The starting design was a 116-residue nanobody modelled against an ACT domain-containing protein from an unclassified Chloroflexota bacterium.

Target sequence: MEQTKEFALTLEDRPGTLAKLTDAIAKAGINIEGYCAVPGKDGKGTFRVVTSDPATTKKALESAGFKVQEERDVAVIDADDRPGFLAQILRRLADNELNVGPTYSITQNRIAIGADDFSKLRETLQEVTPTARRK

Starting nanobody: QVQLQESGGGLVQAGGSLRLSCVASGRTSGLYRMVWFRQAPGKERKFVAAINGNRPYYAESVKGRFTISRDNAKNTVHLQMNSLKPEDTAVYYCHSPERRRFREYWGKGTQVTVSS

The predicted pose of the binder on its target:
């Protein structure tokens, strides 16, 4: 289990906005590892992104005129491509009373997971990852 | 654990050249991407150039004037800065992200001053 930063941005919901944002990241040689874009209200939407180089990403976005609204720690786990893998993980998190935030697949068969209590999230995930110690 | 050390900064006249170096030491296996940033007085750090493996990337403001390169045998990345301008005056920092562990390494910086 690893951890990284997720950046969240509120963007104008119009043609070209995401292309400009992702171009800024690409021009700095950064891989986007995962993202989600959700339309919102009043012509705006939310874009969340995890990249291979968080420090450069933040500065590239700011230099391109974007405002990073939120930075969050997220856990990164290896996924097992089998039925029920995600359900098993999410049940363990629920049994530990963790409120899961935005969660999505990322590159190289991994999953990014956020929660309200990151320390407890890390501890719980270390128990259920393929390489974690078992009781 | 990785340590980054920059060198090669100094005072140079406009139109001149400098060559910066960044030496990586410690557990350097797996460092794929090396990045140069710069920070002018009173300003935020800004991206200058990066090298992923052997593939370079440049900020528009330095494209054609700066060249990033690496010597993997010495764990060293170079920034050749030609046709320097006063606006290139800054502290230059070396940075490397460790993708697998998502760790960020930074050097202490080296001062570049370009006089007109």
């Amino acid at each position: 289990m690893e951890q990284t930063k997720e950046f969240a941005l509120t963007l104008e919901d119009r043609p070209g906005t995401l292309a400009k944002l992702t171009d800024a990241i690409a021009k700095a040689g950064i891989n986007i590892e995962g993202y989600c874009a959700v339309p919102g209200k009043d012509g705006k939407g939310t874009f969340r992104v995890v990249t291979s180089d968080p420090a450069t990403t933040k500065k590239a976005l700011e230099s391109a005129g974007f405002k990073v609204q939120e930075e969050r720690d997220v856990a990164v786990i290896d996924a097992d491509d089998r039925p029920g893998f995600l359900a098993q993980i999410l049940r363990r998190l629920a049994d530990n009373e963790l409120n899961v935030g935005p969660t999505y697949s990322i590159t190289q068969n991994r999953i990014a997971i956020g929660a309200d209590d990151f320390s407890k999230l890390r501890e719980t995930l270390q128990e259920v990852t393929p390489t974690a110690r078992r009781k | 654990q990785v340590q980054l050390q920059e060198s090669g900064g100094g005072l140079v006249q406009a139109g001149g050249s400098l060559r910066l170096s960044c030496v990586a030491s410690g557990r350097t296996s797996g460092l794929y991407r090396m990045v140069w940033f710069r920070q002018a007085p009173g300003k935020e750090r800004k991206f200058v150039a990066a090298i992923n493996g052997n593939r370079p990337y440049y900020a528009e403001s330095v494209k054609g004037r700066f060249t990033i390169s690496r010597d993997n045998a010495k764990n060293t990345v170079h920034l050749q800065m030609n046709s320097l301008k006063p606006e290139d005056t800054a502290v230059y920092y070396c940075h490397s992200p460790e993708r697998r562990r998502f760790r960020e390494y930074w050097g202490k910086g080296t001062q570049v001053t370009v006089s007109s």

Residues were numbered sequentially along each chain, without an antibody numbering scheme. All structures and binding effects here came from computation, and none was measured.

The nanobody's R33, in CDR1, formed a salt bridge with target D53 and hydrogen-bonded to the backbone of target A28 and G29, where a helix ran into a loop. Its CDR2 met the same turn through N52 and Y57. Framework residues F37 and F47 lay against the target helix carrying T56, and framework E44 paired with target K59. In CDR3, H95 and P97 met target D53, E104 met target A55, and R99 and F102 reached the target's strands.

## Design 1: Y57->L and F102->D

With Y57->L and F102->D, the nanobody was predicted to perform far worse than its parent sequence, the starting design. Y57 had covered target A28 and G29, while F102 had rested on target Q3, T4 and V76. The variant could not be placed reliably. Losing both rings probably cost close packing, though their separate effects were unknown.

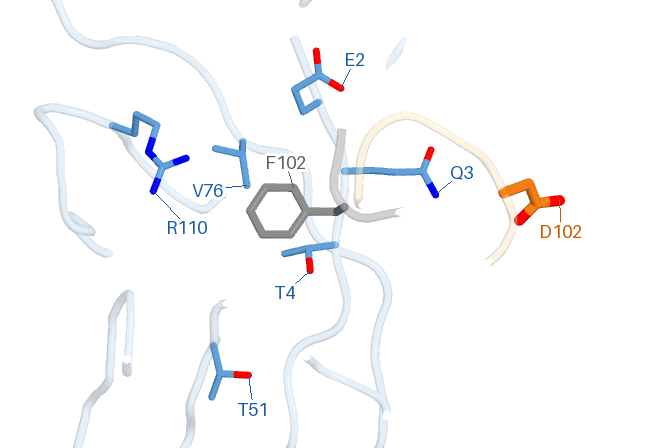
F102->D near target Q3, T4 and V76, overlaid on the parent's pose, with the old side chain gray, the new one orange and target residues blue. Here and below, any dashes link polar atoms that lie close in one sampled model; the text counts only contacts that most of the models share.

## Design 2: Y57->F and E104->S

The predicted effect of Y57->F with E104->S was stronger binding. F57 still covered target A28 and G29, suggesting that the ring sufficed without its hydroxyl. S104 gave up the glutamate's hydrogen bond to the target A55 backbone, and binder R99 lost its salt bridge to target E33. These contacts did not explain the gain, but the pair was carried forward as the parent sequence.

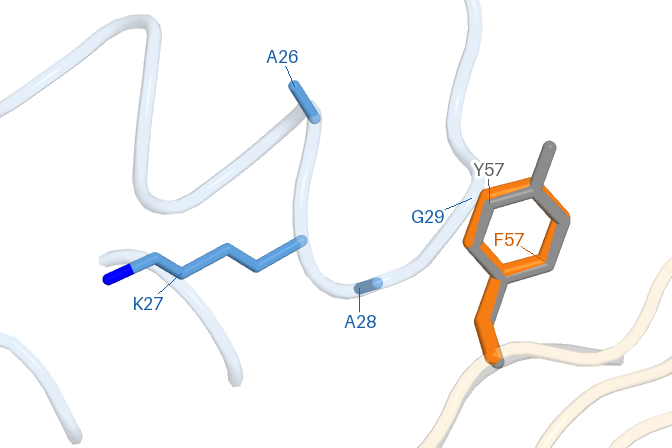
Y57->F beside target A28 and G29.

## Design 3: N52->R and F57->L

Predicted binding strength for the N52->R, F57->L variant was far lower than for the parent sequence, and no dependable pose emerged. N52 had hydrogen-bonded to the target G29 backbone, next to F57. A long arginine may have been unable to make that close bond, and branched leucine may have covered the turn less well than a flat ring.

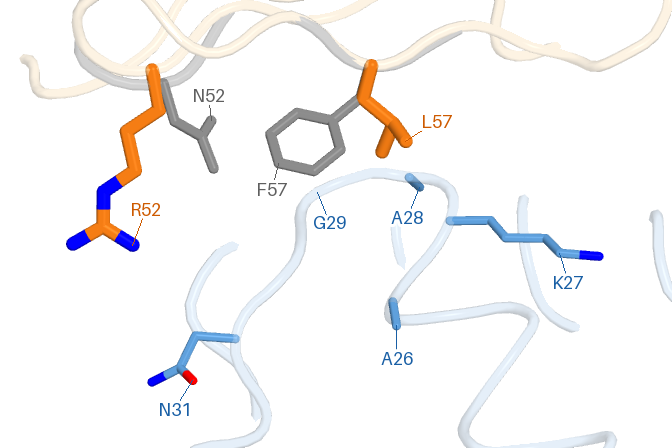
N52->R and F57->L near target A28 and G29, overlaid on the parent's pose.

## Design 4: F57->Q and F102->T

Against the target, the form with F57->Q and F102->T fared far worse in prediction. The rings had touched target A28 and G29 at one site and target T4 at the other. Glutamine and threonine offered less nonpolar surface, a plausible reason why the model found no convincing placement.

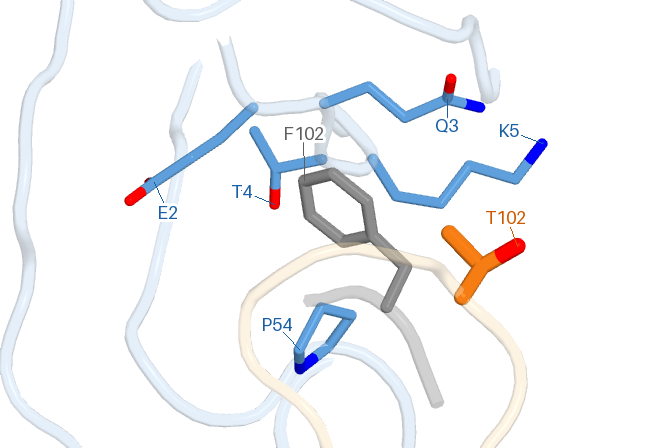
F102->T near target Q3 and T4, overlaid on the parent's pose.

## Design 5: R33->W and H95->N

R33->W together with H95->N was expected to weaken binding greatly, and the pose became uncertain. Both original residues had bonded to target D53. Tryptophan could supply neither arginine's charge nor its several hydrogen-bond donors, and the shorter asparagine may have fallen short of the aspartate.

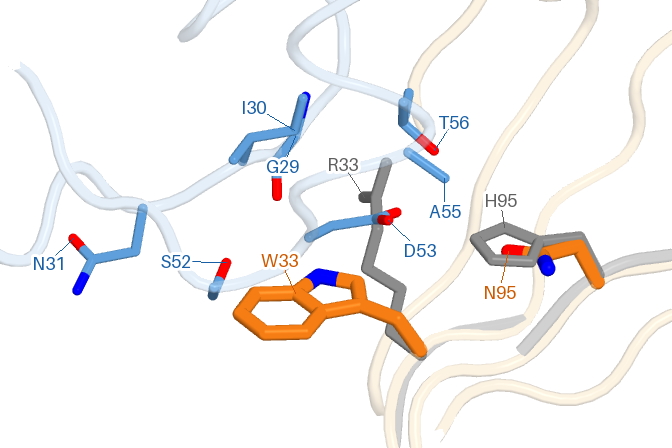
R33->W and H95->N around target G29 and D53, overlaid on the parent's pose.

## Design 6: R33->G and H95->F

Computed binding with R33->G and H95->F seemed far weaker, and the model again gave no trustworthy arrangement. Glycine removed the side chain linking target D53 to the A28 and G29 backbone, and phenylalanine could not replace histidine's hydrogen bond. As in design 5, the aspartate had probably lost its polar partners.

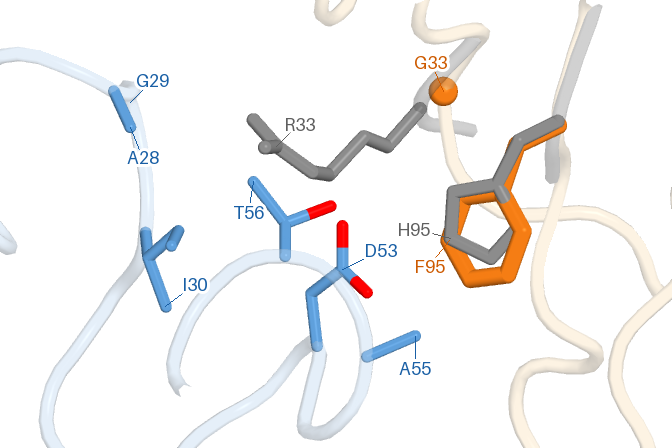
R33->G and H95->F near target A28, G29 and D53, overlaid on the parent's pose.

## Design 7: R100->M

The R100->M form was predicted to perform worse than the parent sequence. In CDR3, R100 had only grazed target E2, and methionine brushed target E2, Q108 and R110. Such faint contacts explained little, though a charged side chain may have suited this polar edge better than a greasy one.

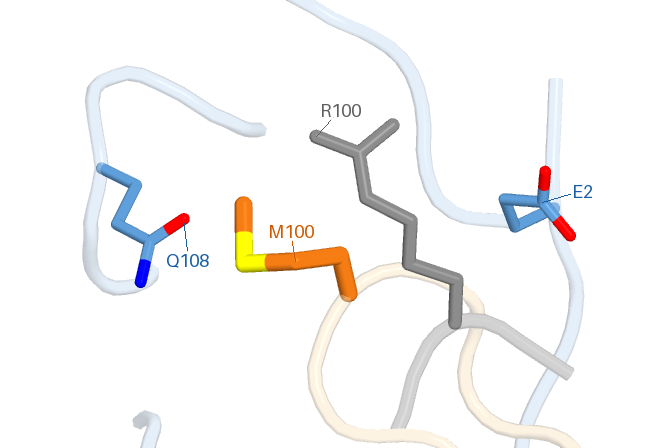
R100->M near target E2 and Q108.

## Design 8: F102->W and S104->N

The computed effect of F102->W with S104->N was weaker binding. Tryptophan kept the contact with target T4 and added target Q3, while N104 skimmed target A55, which serine had not steadily touched. Extra contact therefore did not guarantee a gain, and the cause of the decline was unclear.

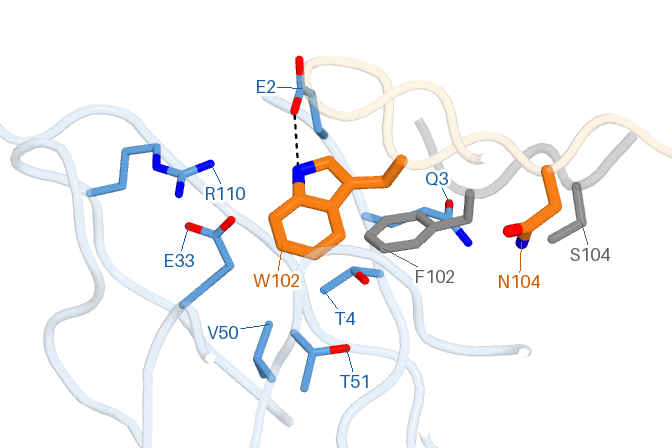
F102->W and S104->N, with target Q3, T4 and E33 among the residues drawn.

## Design 9: P97->K and R101->E

Predicted affinity with P97->K and R101->E fell far below that of the parent sequence, with no reliable pose. P97 had sat against target D53, whereas R101 had no lasting contact. Lysine might seem a natural partner for aspartate, but proline's compact ring may have shaped CDR3. The charge reversal near target E2 could also have hurt.

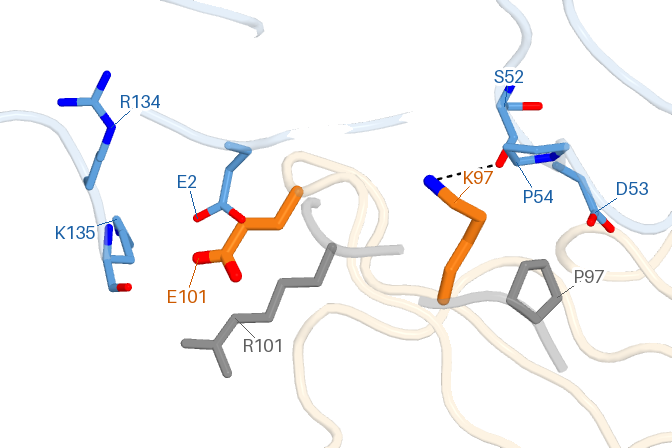
P97->K and R101->E near target D53 and E2.

## Design 10: F57->Y and P97->L

With F57->Y and P97->L, modelled performance was far worse, and the nanobody's position was left in doubt. Tyrosine had covered target A28 and G29 in the starting design, so suspicion fell mainly on leucine. By inference, the spot beside target D53 needed proline's small size or backbone constraint.

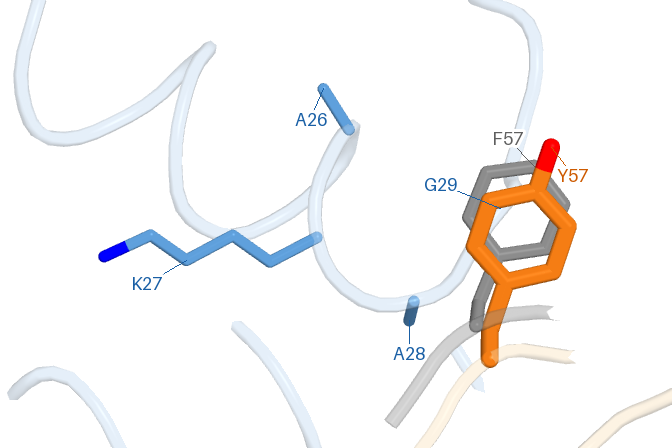
F57->Y beside target A28 and G29.

## Design 11: F102->Y

The expected effect of F102->Y alone was stronger binding. Phenylalanine had rested on target T4. Tyrosine lay against target E2, Q3, T4, E33 and V76, and hydrogen-bonded to target E33 and R110. Its hydroxyl, able to donate and accept, apparently anchored the ring between those oppositely charged side chains. This design became the parent sequence.

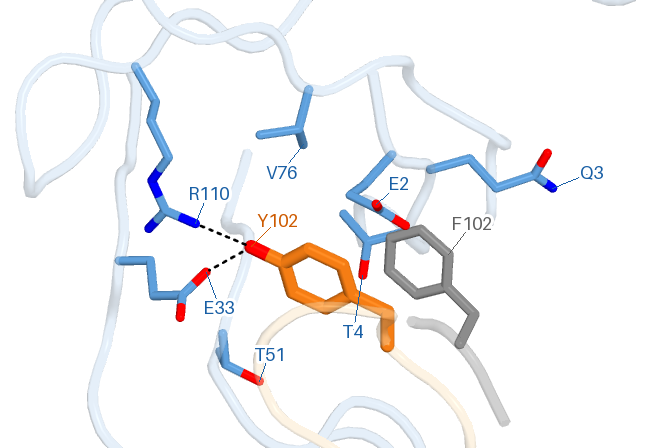
F102->Y among target T4, E33, V76 and R110.

## Design 12: Y32->D and R101->T

Binding strength for the Y32->D, R101->T variant was predicted to exceed that of the parent sequence. Position 32 in CDR1 had no persistent target contact before or after, and threonine leaned on target E2 as arginine had in the parent. The contacts left the improvement unexplained, and both replacements were carried forward.

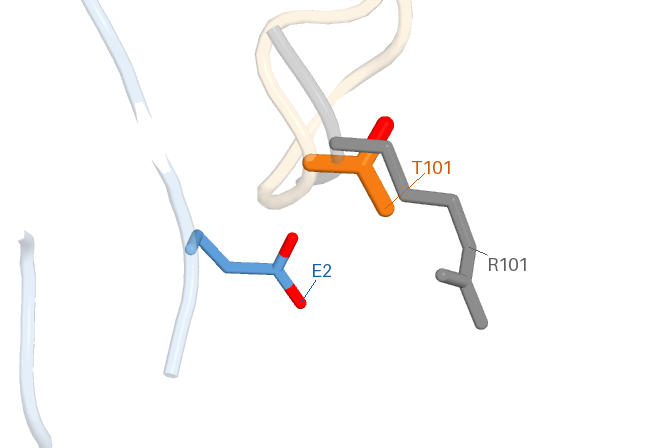
R101->T next to target E2.

## Design 13: F57->Q and T101->E

The form carrying F57->Q and T101->E was computed to perform far worse and could not be positioned with confidence. Glutamine removed the ring over target A28 and G29, while glutamate put a negative charge where threonine had touched the acidic target E2. Either could have been responsible, and each had appeared in an earlier losing pair.

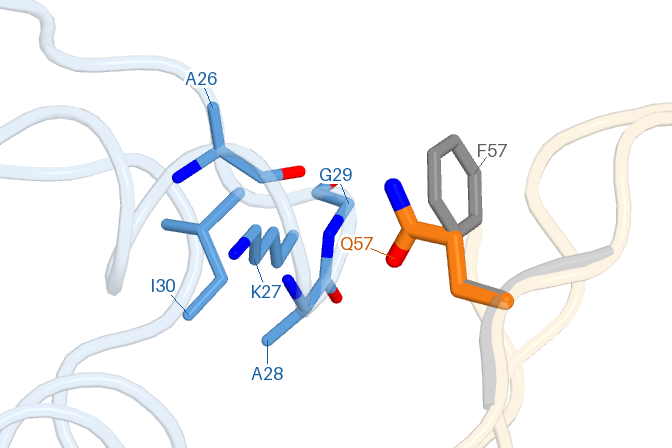
F57->Q near target A28 and G29, overlaid on the parent's pose.

## Design 14: Y102->P

Y102->P was expected to make binding much weaker. Proline touched only target Q3, giving up tyrosine's broad packing and its hydrogen bonds to target E33 and R110. Binder F47 also lost target T56, and binder T101 lost target E2. Binder R100 gained a salt bridge to target E2 and a backbone hydrogen bond to target Q3, which apparently did not compensate.

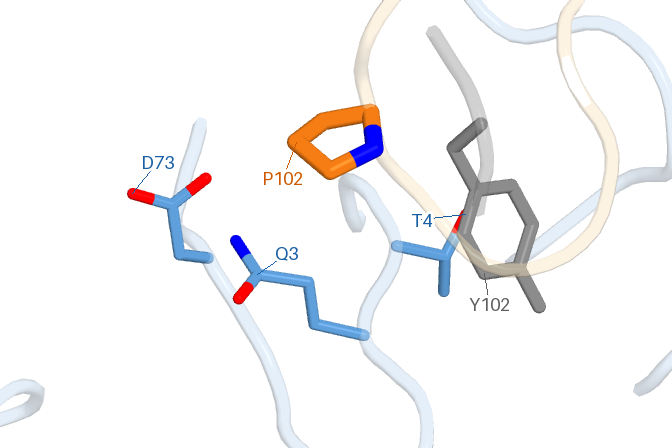
Y102->P near target Q3 and T4, with the parent laid onto the new pose.

## Design 15: P97->K and Y102->L

Modelled binding with P97->K and Y102->L was far weaker than for the parent sequence, and no credible pose remained. Leucine had no hydroxyl to offer target E33 and R110, and lysine again displaced the proline beside target D53. Both losses probably mattered, although this pair could not separate them.

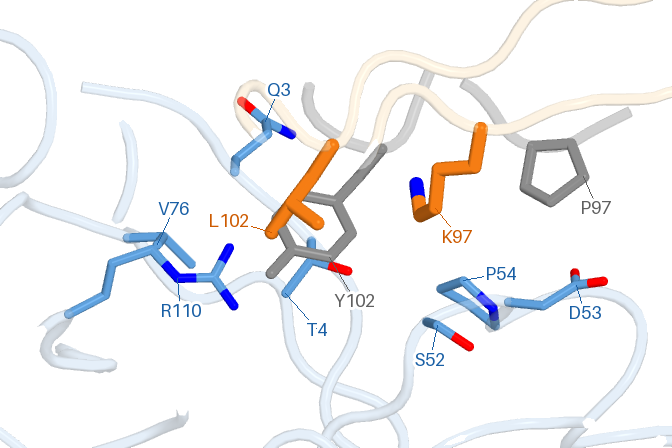
P97->K and Y102->L near target D53, T4, V76 and R110.

## Design 16: N52->Y and F57->N

With N52->Y and F57->N, the nanobody was predicted to perform far worse and had no well-defined placement. The parent's asparagine had bonded to the target G29 backbone, and its ring had covered target A28 and G29. Reversing that arrangement kept similar chemistry in CDR2, suggesting that each group's exact position mattered.

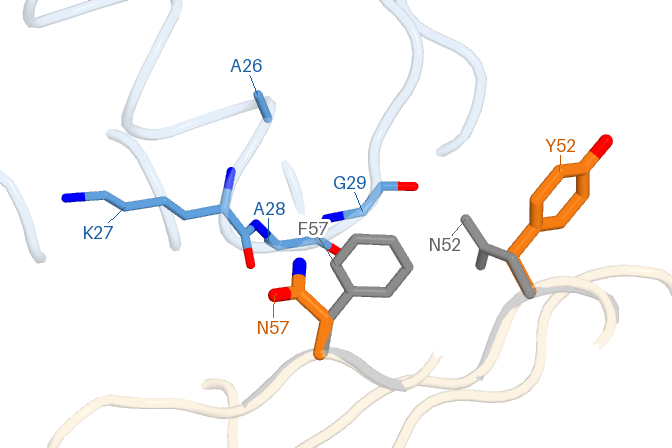
N52->Y and F57->N near target A28 and G29, overlaid on the parent's pose.

## The final design and the target's preferences

Design 12 was the best overall, carrying Y32->D, Y57->F, R101->T, F102->Y and E104->S. It was predicted to bind far better than the starting design, with a confidently modelled interface.

Final nanobody: QVQLQESGGGLVQAGGSLRLSCVASGRTSGLDRMVWFRQAPGKERKFVAAINGNRPFYAESVKGRFTISRDNAKNTVHLQMNSLKPEDTAVYYCHSPERRTYRSYWGKGTQVTVSS

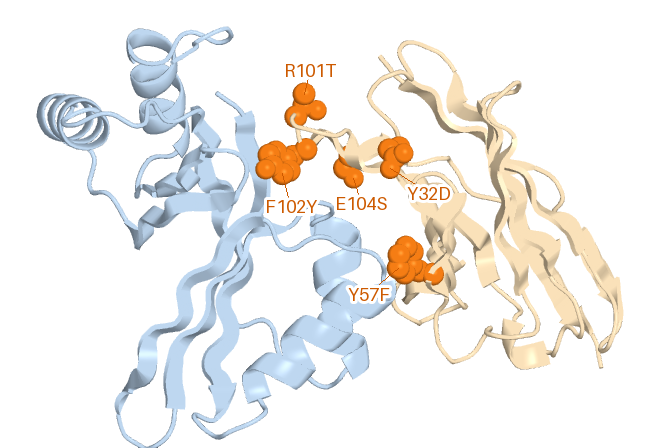
The final complex, with the target pale blue, the nanobody pale orange and side chains differing from the start shown as orange spheres.

The predictions most clearly favored tyrosine at binder position 102, with its ring against target T4 and V76 and hydrogen bonds to target E33 and R110. At target A28 and G29, they favored an aromatic ring at binder position 57 beside the small polar N52. Around target D53, they favored the binder's positively charged R33, hydrogen-bonding H95 and compact P97. Apart from position 102, this evidence came from paired replacements. Binder F37, F47 and E44 maintained contact with the target's T56 and K59 helix but were never varied.

At the edge of the interface, the predictions preferred arginine to methionine at binder position 100, where the final design hydrogen-bonded to target Q108, and they accepted threonine at 101. They argued against designs that removed the ring at 57 or 102, replaced P97, put glutamate at 101 near target E2, or stripped target D53 of its polar partners.